The target is a phage-related protein from Nitrospira.

Target sequence: MKSITFHPKALAFIRDQSPLLKRELGEALRDLQKGISIGLPLSRPMPSVASGAHELRVRSTTTTVRVFYFVKLADTILVFHGFQKKTQKTPAHEIALGQRRLQEMVDGND

Starting binder sequence: MKKSFFEEARARLSSFIDDGLATFIFLELDDEEAEQFIDAFEKLKDADPFSKLAREIRENLDRKDYERLREILIEIIKSKLNQ

Structure prediction before any mutation:
């Protein structure tokens, strides 16, 4: 089973979501840890963030959230950014935050 | 990035259950519940009943019976509070 690490801001965002969204995210993250590949429509590549970055796309009745993750070849999953979707396209500032937070995790790991 | 209390607590739980189940538990519980759950788990880990409860948690998650799963988590917390 793969290990998983959260950027603190991504973890705080996820833990603040409704029970329905947290359960859907928890199921998806558990599948990733089992080594199950997740494809469309639940996950898609996000090369604008980083080569190998992906986003989970999870809905409740009223809210859509996006969670950026990266699967390292060393069997580690980095979950580094989450946000509520408000527009069709991912805003540039969310891409920039994702880039920064992924870099913080890569640089800050012991 | 330094590990948070959540990550350290999840890692401790993972020595007794699979890491994905530990992750789900700590997303399901709020901060106070998660802390209480770890305290209860630390007191129960040497007794056989916790491995049985871990199996029940896993089975209910596999069935997507989240309400029963949450009831079991709360029962574990309450067993610590009643001792």
């Amino acid at each position: 089973m793969k290990s998983i690490t959260f950027h603190p801001k991504a973890l705080a965002f996820i833990r603040d979501q409704s029970p329905l969204l947290k359960r859907e995210l928890g199921e998806a993250l558990r599948d990733l840890q089992k080594g199950i590949s997740i494809g469309l429509p639940l996950s898609r590549p996000m090369p604008s963030v980083a080569s190998g970055a992906h986003e989970l796309r999870v809905r409740s009745t009223t809210t859509t959230v996006r969670v950026f993750y990266f699967v390292k070849l060393a069997d580690t999953i980095l979950v580094f950014h989450g946000f509520q979707k408000k527009t069709q396209k991912t805003p540039a500032h969310e891409i920039a935050l994702g880039q920064r937070r992924l870099q913080e995790m890569v640089d800050g790991n012991d | 990035m330094k590990k948070s209390f959540f990550e350290e607590a999840r890692a401790r739980l993972s020595s007794f259950i699979d890491d994905g189940l530990a992750t789900f538990i700590f997303l399901e519980l709020d901060d106070e519940e998660a802390e209480q759950f770890i305290d209860a788990f630390e007191k129960l880990k040497d007794a056989d009943p916790f491995s049985k409860l871990a199996r029940e948690i896993r089975e209910n998650l596999d069935r997507k019976d989240y309400e029963r799963l949450r009831e079991i988590l709360i029962e574990i917390i309450k067993s610590k509070l009643n001792q």

The structures and outcomes described here are computed predictions, plausible but not verified by measurement.

## Step 1: E7W/F24P

Consider E7W/F24P in the binder. Does it raise, lower, or preserve binding to the target?

Prediction: Lowers it sharply.

Binder Glu7 originally hydrogen-bonds to the backbone of target Phe6, while binder Phe24 rests against target Arg23 and Gly26. The variant has no reliable placement. Proline may disrupt helix 2, but either substitution could be responsible. The starting sequence remains the working design.

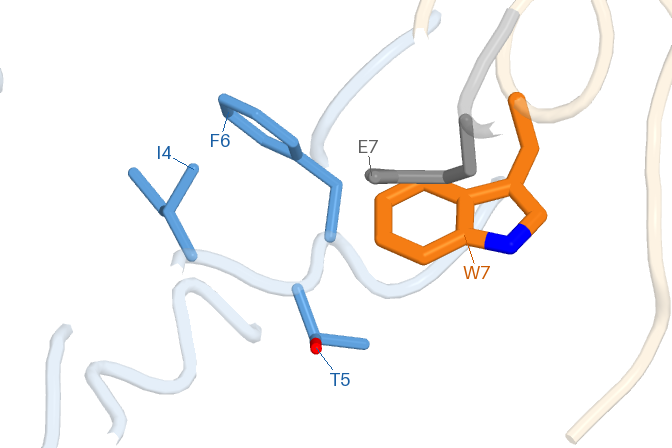
E7W, with the old side chain gray, the new one orange, and target Ile4, Thr5 and Phe6 blue. Each close-up shows one of several predicted models, with close polar atoms joined by dashes; only those that persist from model to model count as bonds in the text.

## Step 2: D30N

Suppose D30N were introduced. What would happen to binding?

Prediction: Probably little change at all.

This binder loop residue only grazes target Arg15, as either aspartate or asparagine, so its charge seems to matter little in this design. Asp30 stays.

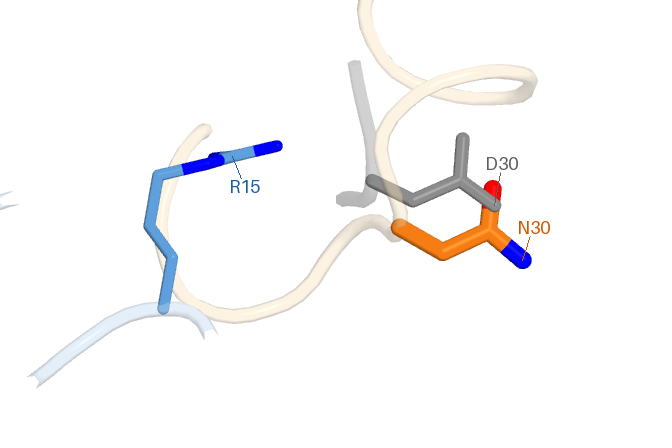
D30N beside target Arg15.

## Step 3: F6V/D19T

Would F6V/D19T tighten or loosen the grip on the target?

Prediction: Loosen it greatly.

Binder Phe6, in helix 1, lies against target Phe6, Leu11 and Arg15. Binder Asp19, in helix 2, touches target Met1 and hydrogen-bonds to Gln33. No convincing complex emerges after the change. Both replacements branch near the backbone, which may suit these helices poorly.

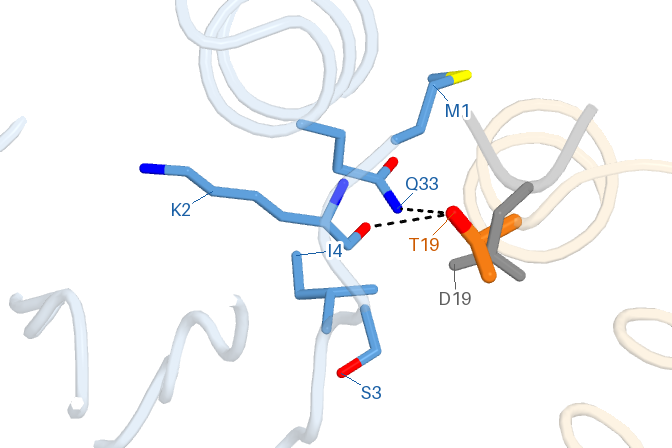
D19T near target Met1, Ile4 and Gln33.

## Step 4: F24N

Does F24N cost us anything in binding?

Prediction: Yes, a great deal.

Without the helix 2 ring that covers target Arg23 and Gly26, the binder's position becomes uncertain. Glycine has no side chain, so it probably leaves a surface that a broad ring covers better than small, polar asparagine.

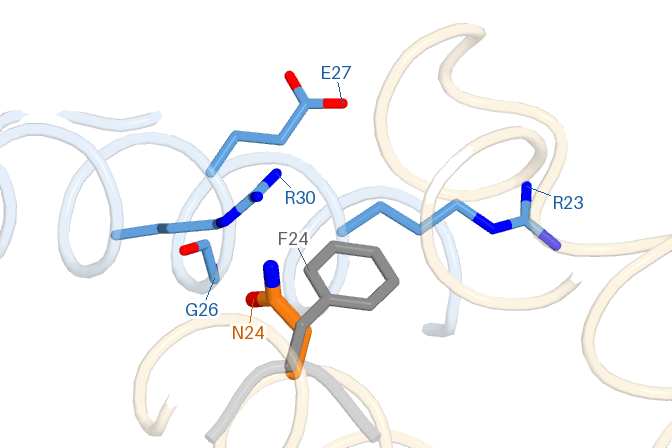
F24N facing target Arg23, Gly26, Glu27 and Arg30.

## Step 5: D18N/D19E/T23S

Consider D18N/D19E/T23S. Does binding rise, fall, or hold?

Prediction: It falls steeply.

Binder Asp18 and Asp19 touch target Met1, binder Thr23 meets target Phe6, and both Asp19 and Thr23 hydrogen-bond to target Gln33. Each substitution looks conservative, yet together they leave no dependable binding mode. Side-chain length may matter around the start of helix 2.

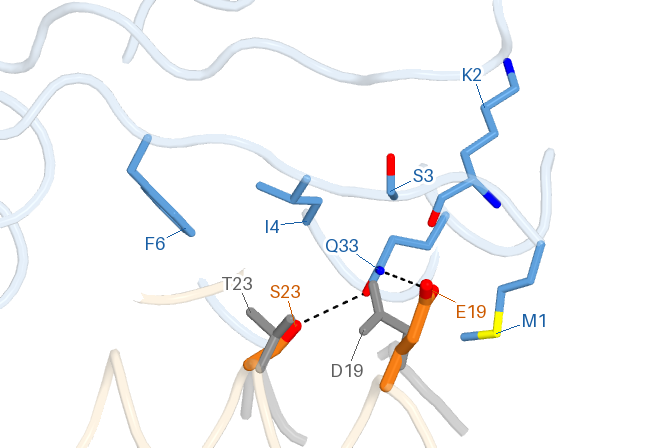
D19E/T23S near target Met1, Phe6 and Gln33.

## Step 6: D18L/D62E

Suppose the binder carried D18L/D62E. How would binding respond?

Prediction: It would probably weaken severely.

The binder's loop residue Asp18 touches target Met1, and its Asp62, in helix 4, forms a salt bridge with target Arg30. Leucine could suit methionine and glutamate keeps the charge, but the variant cannot be placed reliably. The contacts do not explain why.

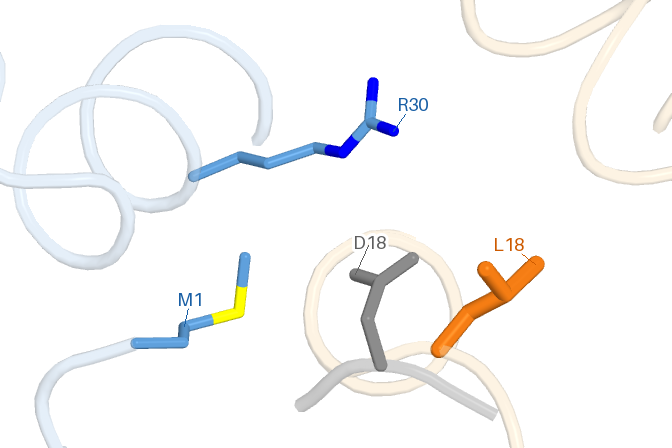
D18L laid onto the earlier design's pose, with target Met1 and Arg30.

## Step 7: K2S

Would K2S tighten or loosen the grip?

Prediction: Tighten it.

Neither lysine nor serine at this position in the binder's opening loop makes lasting contact with the target. Elsewhere, hydrogen bonds to the backbone of target Gly108 and Phe6 disappear, so the contacts leave the gain unexplained. K2S enters the working design.

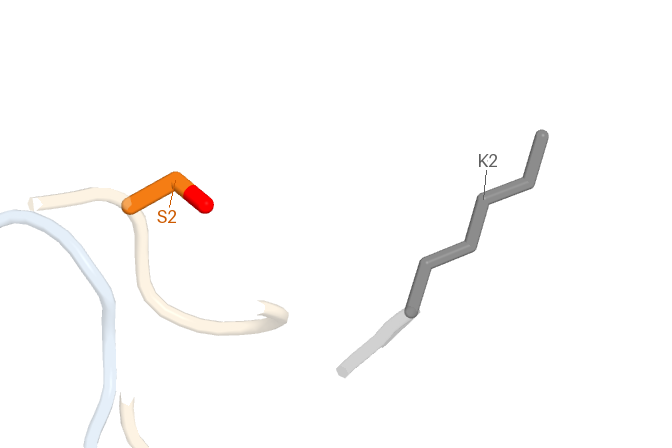
K2S, with the old binder laid onto the new pose and no target residue close enough to draw.

## Step 8: E28Q/R58L/Y66F

Does E28Q/R58L/Y66F cost any binding?

Prediction: Yes, much of it is lost.

Binder Glu28 forms a salt bridge with target Arg23, whereas glutamine hydrogen-bonds to the backbone of target Lys22 and Arg23. Binder Tyr66 lies against target Arg23 and Glu27 and hydrogen-bonds to the latter, whereas phenylalanine disengages. Binder position 58 loses only a glancing contact with target Arg30. The missing charge and hydroxyl are therefore the likelier causes.

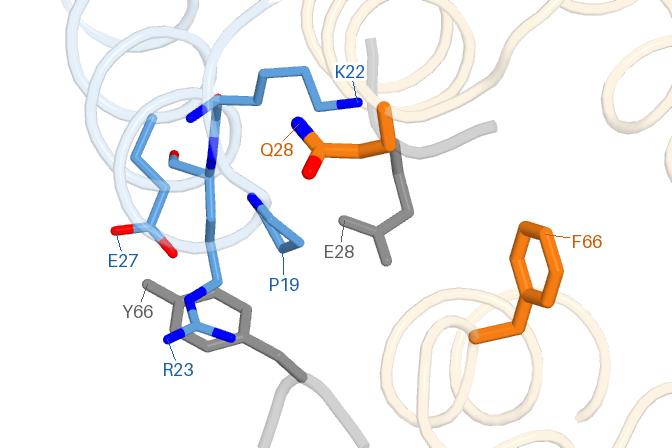
E28Q/Y66F with target Lys22, Arg23 and Glu27.

## Step 9: D19N/G20D/L69A

Consider D19N/G20D/L69A. Does it raise, lower, or preserve binding?

Prediction: Raises it.

In binder helix 2, Asn19 keeps the hydrogen bond to target Gln33, and Asp20 settles against target Met1 and Arg30, which glycine only brushes. Binder position 69 makes no stable target contact either way. An acidic side chain near arginine plausibly helps, though its share is not isolated. All three substitutions join the working design.

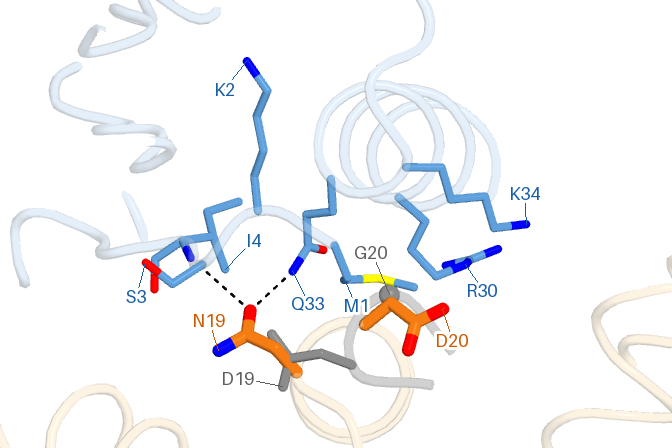
D19N/G20D near target Met1, Arg30 and Gln33.

## Step 10: D30N

Suppose D30N were introduced into this working design. What would happen?

Prediction: Binding would probably weaken.

Binder Asp30 now makes a backbone hydrogen bond to target Arg15, which asparagine reduces to a faint touch. The bond from binder Asn19 to target Gln33 also goes. A substitution that is neutral in step 2 can evidently matter once its surroundings shift.

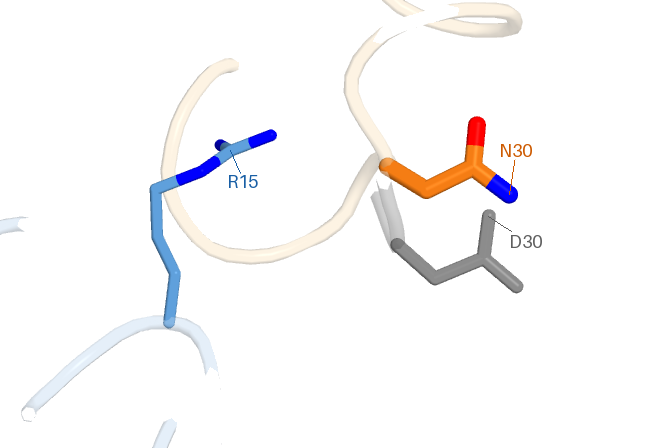
D30N next to target Arg15.

## Step 11: L27I

Would L27I tighten or loosen the hold on the target?

Prediction: Loosen it greatly.

Binder Leu27, in helix 2, nestles against target Ile14 and makes a backbone hydrogen bond to Lys22. Isoleucine touches target Phe6, Ile14 and Lys22 but loses that bond, and binder helix 1 loses contacts too. Branching closer to the backbone may shift how the binder sits.

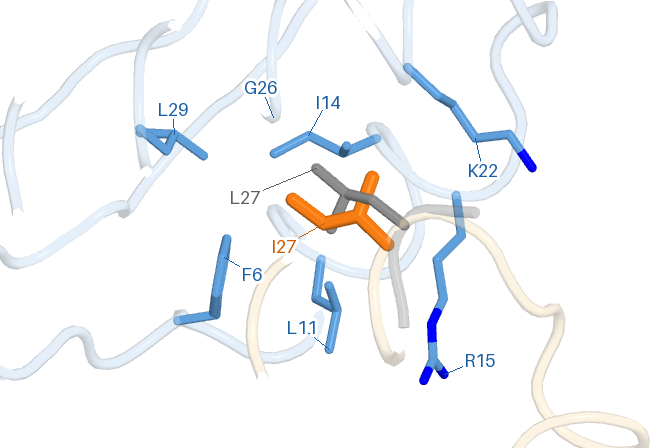
L27I among target Phe6, Ile14 and Lys22.

## Step 12: E7Q/A34N

Does E7Q/A34N carry a cost in binding?

Prediction: Yes, a heavy one.

Binder Glu7 touches target Phe6 and hydrogen-bonds to its backbone, but glutamine sustains neither contact. Binder position 34, in helix 3, skims target Arg15 before and after. Glutamate may be the better hydrogen-bond acceptor here, although asparagine could also unsettle helix 3.

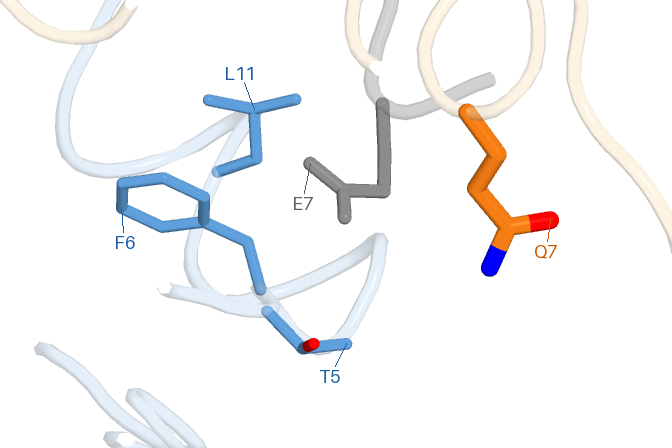
E7Q with target Thr5, Phe6 and Leu11.

## Step 13: S4Y/N19H/T23M

Consider S4Y/N19H/T23M. Does binding rise, fall, or hold?

Prediction: It falls sharply.

Binder Ser4 sits against target Pro8, while binder Asn19 and Thr23 hydrogen-bond to target Gln33. The variant yields no trustworthy complex. All three replacements are bulkier, so crowding is a reasonable guess.

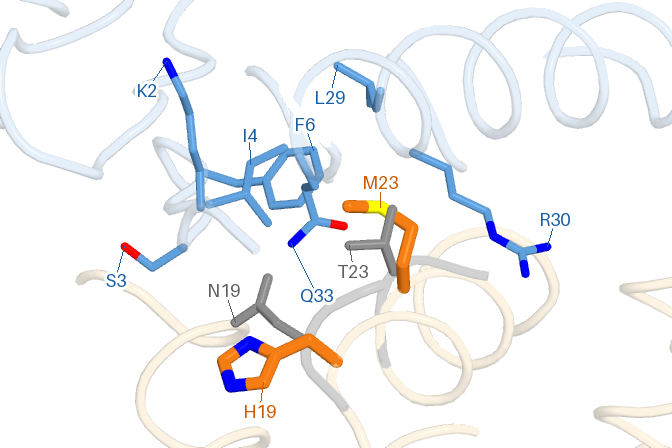
N19H/T23M near target Ile4, Phe6, Arg30 and Gln33.

## Step 14: F6E

Suppose F6E were introduced into the binder. What would become of its binding?

Prediction: It would likely weaken drastically.

Binder Phe6 leans on target Arg15. Glutamate might seem a natural partner for arginine, yet no clear binding mode remains. With target Phe6 and Leu11 nearby, this site probably prefers a large nonpolar side chain, which also fits step 3.

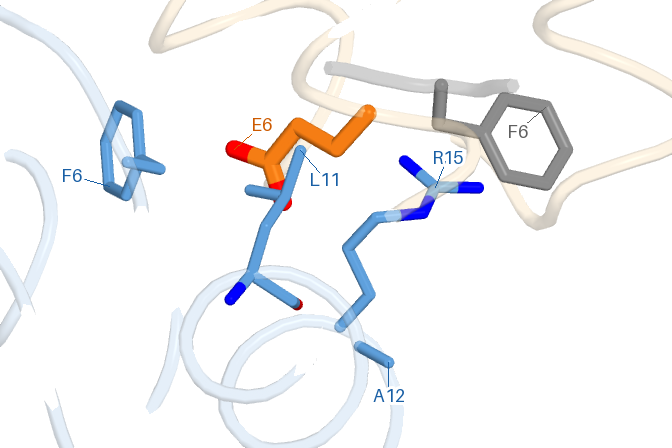
F6E laid onto the earlier design's pose, with target Phe6, Leu11 and Arg15.

## Step 15: R10L/D62S/Y66L

Would R10L/D62S/Y66L tighten or loosen the grip?

Prediction: Loosen it severely.

Binder Arg10 hydrogen-bonds to the backbone of target Ile4 and lies along Phe6. Binder Tyr66 touches target Arg23 and hydrogen-bonds to Arg30, while binder Asp62 just reaches target Lys34. The variant's placement is uncertain, perhaps because leucine side chains cannot supply either hydrogen bond.

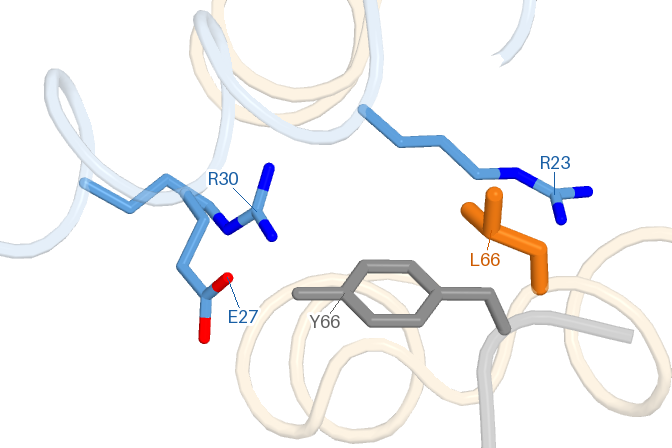
Y66L laid onto the earlier design's pose, with target Arg23, Glu27 and Arg30.

## Step 16: T23V/F26R

Does T23V/F26R cost us anything?

Prediction: Yes, a large loss of binding.

Binder Thr23 touches target Arg30 and hydrogen-bonds to Gln33, whereas valine meets target Ile4 instead. Binder position 26 keeps its backbone hydrogen bond to target Arg15, but helix 1 contacts fall away. Replacing a ring with a positive charge near that arginine may hurt, as may losing threonine's hydroxyl.

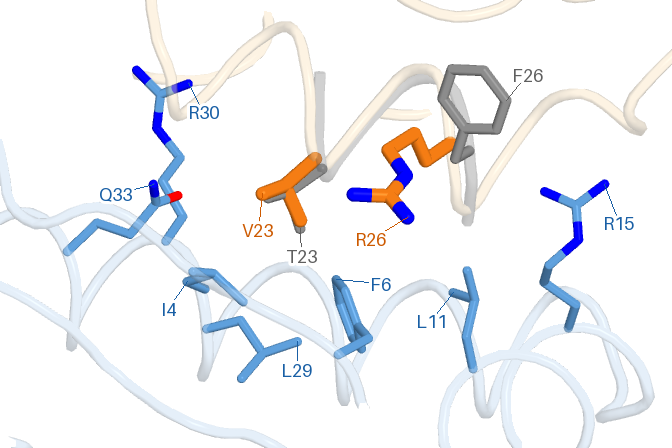
T23V/F26R with target Ile4, Arg15, Arg30 and Gln33.

## Step 17: R58H/E67D

Consider R58H/E67D. Does it raise, lower, or preserve binding?

Prediction: Raises it.

Binder Asp67, in helix 5, keeps glutamate's salt bridge to target Arg23. Binder His58 lightly touches target Arg30, where arginine has no lasting contact. Target Arg30 exchanges binder Thr23 and Phe24 for Leu61 and a salt bridge with Asp20, while binder Thr23 moves from target Gln33 to Phe6. Less positive charge near Arg30 may encourage this, though either substitution could contribute. Both join the working design.

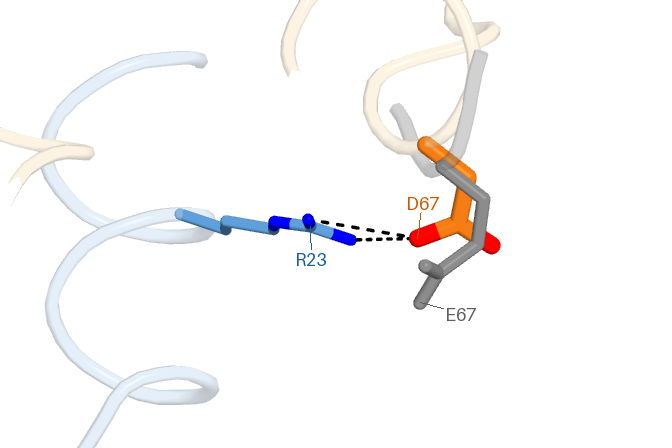
E67D beside target Arg23.

## Step 18: A22V

Suppose A22V were introduced. How would binding change?

Prediction: It would probably weaken greatly.

Neither residue at this spot in binder helix 2 engages the target, yet helix 1 loses contacts with target Phe6, Pro8 and Arg15. The larger valine may disturb the binder's internal packing.

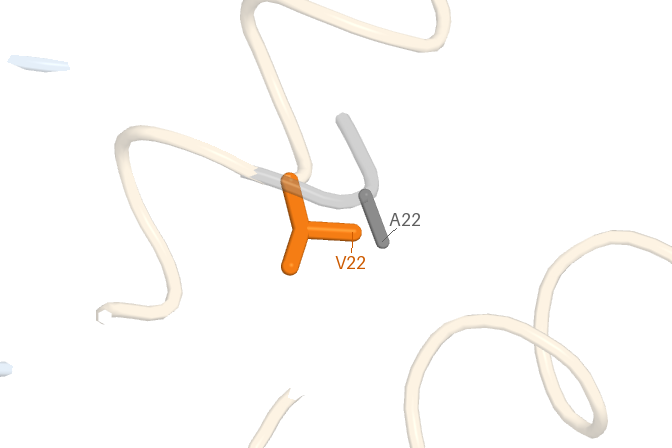
A22V, with no target residue close enough to draw.

## Step 19: A34G

Would A34G tighten or loosen the grip?

Prediction: Loosen it substantially.

Binder Ala34 only brushes target Arg15, and glycine loses even that. Helix 1 also gives up packing against target Phe6 and Pro8. Glycine's flexibility may destabilize helix 3, with indirect effects on the interface.

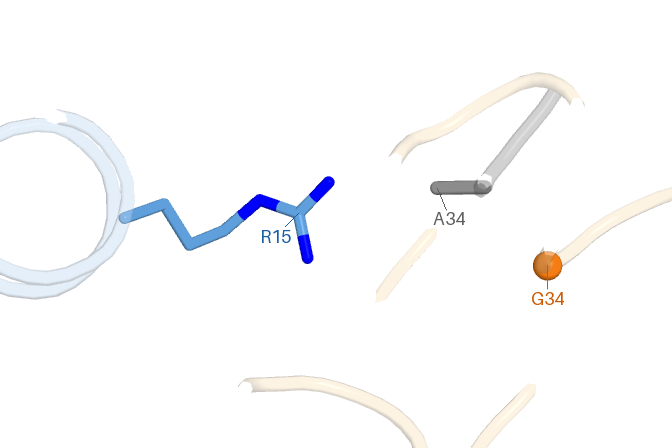
A34G near target Arg15.

## What this target wants

The best design carries K2S/D19N/G20D/R58H/E67D/L69A and is predicted to bind far better than the start.

Final sequence: MSKSFFEEARARLSSFIDNDLATFIFLELDDEEAEQFIDAFEKLKDADPFSKLAREIHENLDRKDYDRAREILIEIIKSKLNQ

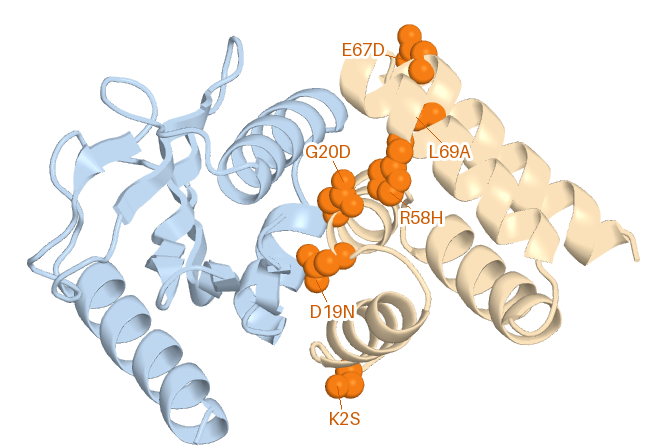
The final complex, with the target pale blue, the binder pale orange, and side chains that differ from the start as orange spheres.

The predictions favor large nonpolar side chains at binder positions 6, 24 and 27. Single substitutions support phenylalanine at the first two and leucine at the third, against target Ile14, where even isoleucine fares badly.

They also favor hydrogen-bond partners for the target's strand backbone: binder Glu7 for target Phe6, and binder Arg10 and Asn19 for target Ile4, with compact Thr23 alongside. Complementary charges complete the modelled interface. Binder Asp31 pairs with target Arg15, binder Glu28 and Asp67 with target Arg23, binder Asp20 and Asp62 with target Arg30, and binder Lys64 with target Glu27. Binder Tyr66 covers target Arg23 and Glu27. These roles rest on contacts and combined substitutions, so each is less certain.

Finally, the predictions favor preserving the shape that lets the backbone of binder residues 26, 27 and 29 bond to target Arg15 and Lys22. They argue for keeping Asp30, and against extra bulk at Ala22 or glycine at Ala34, even though those alanines have little or no contact with the target.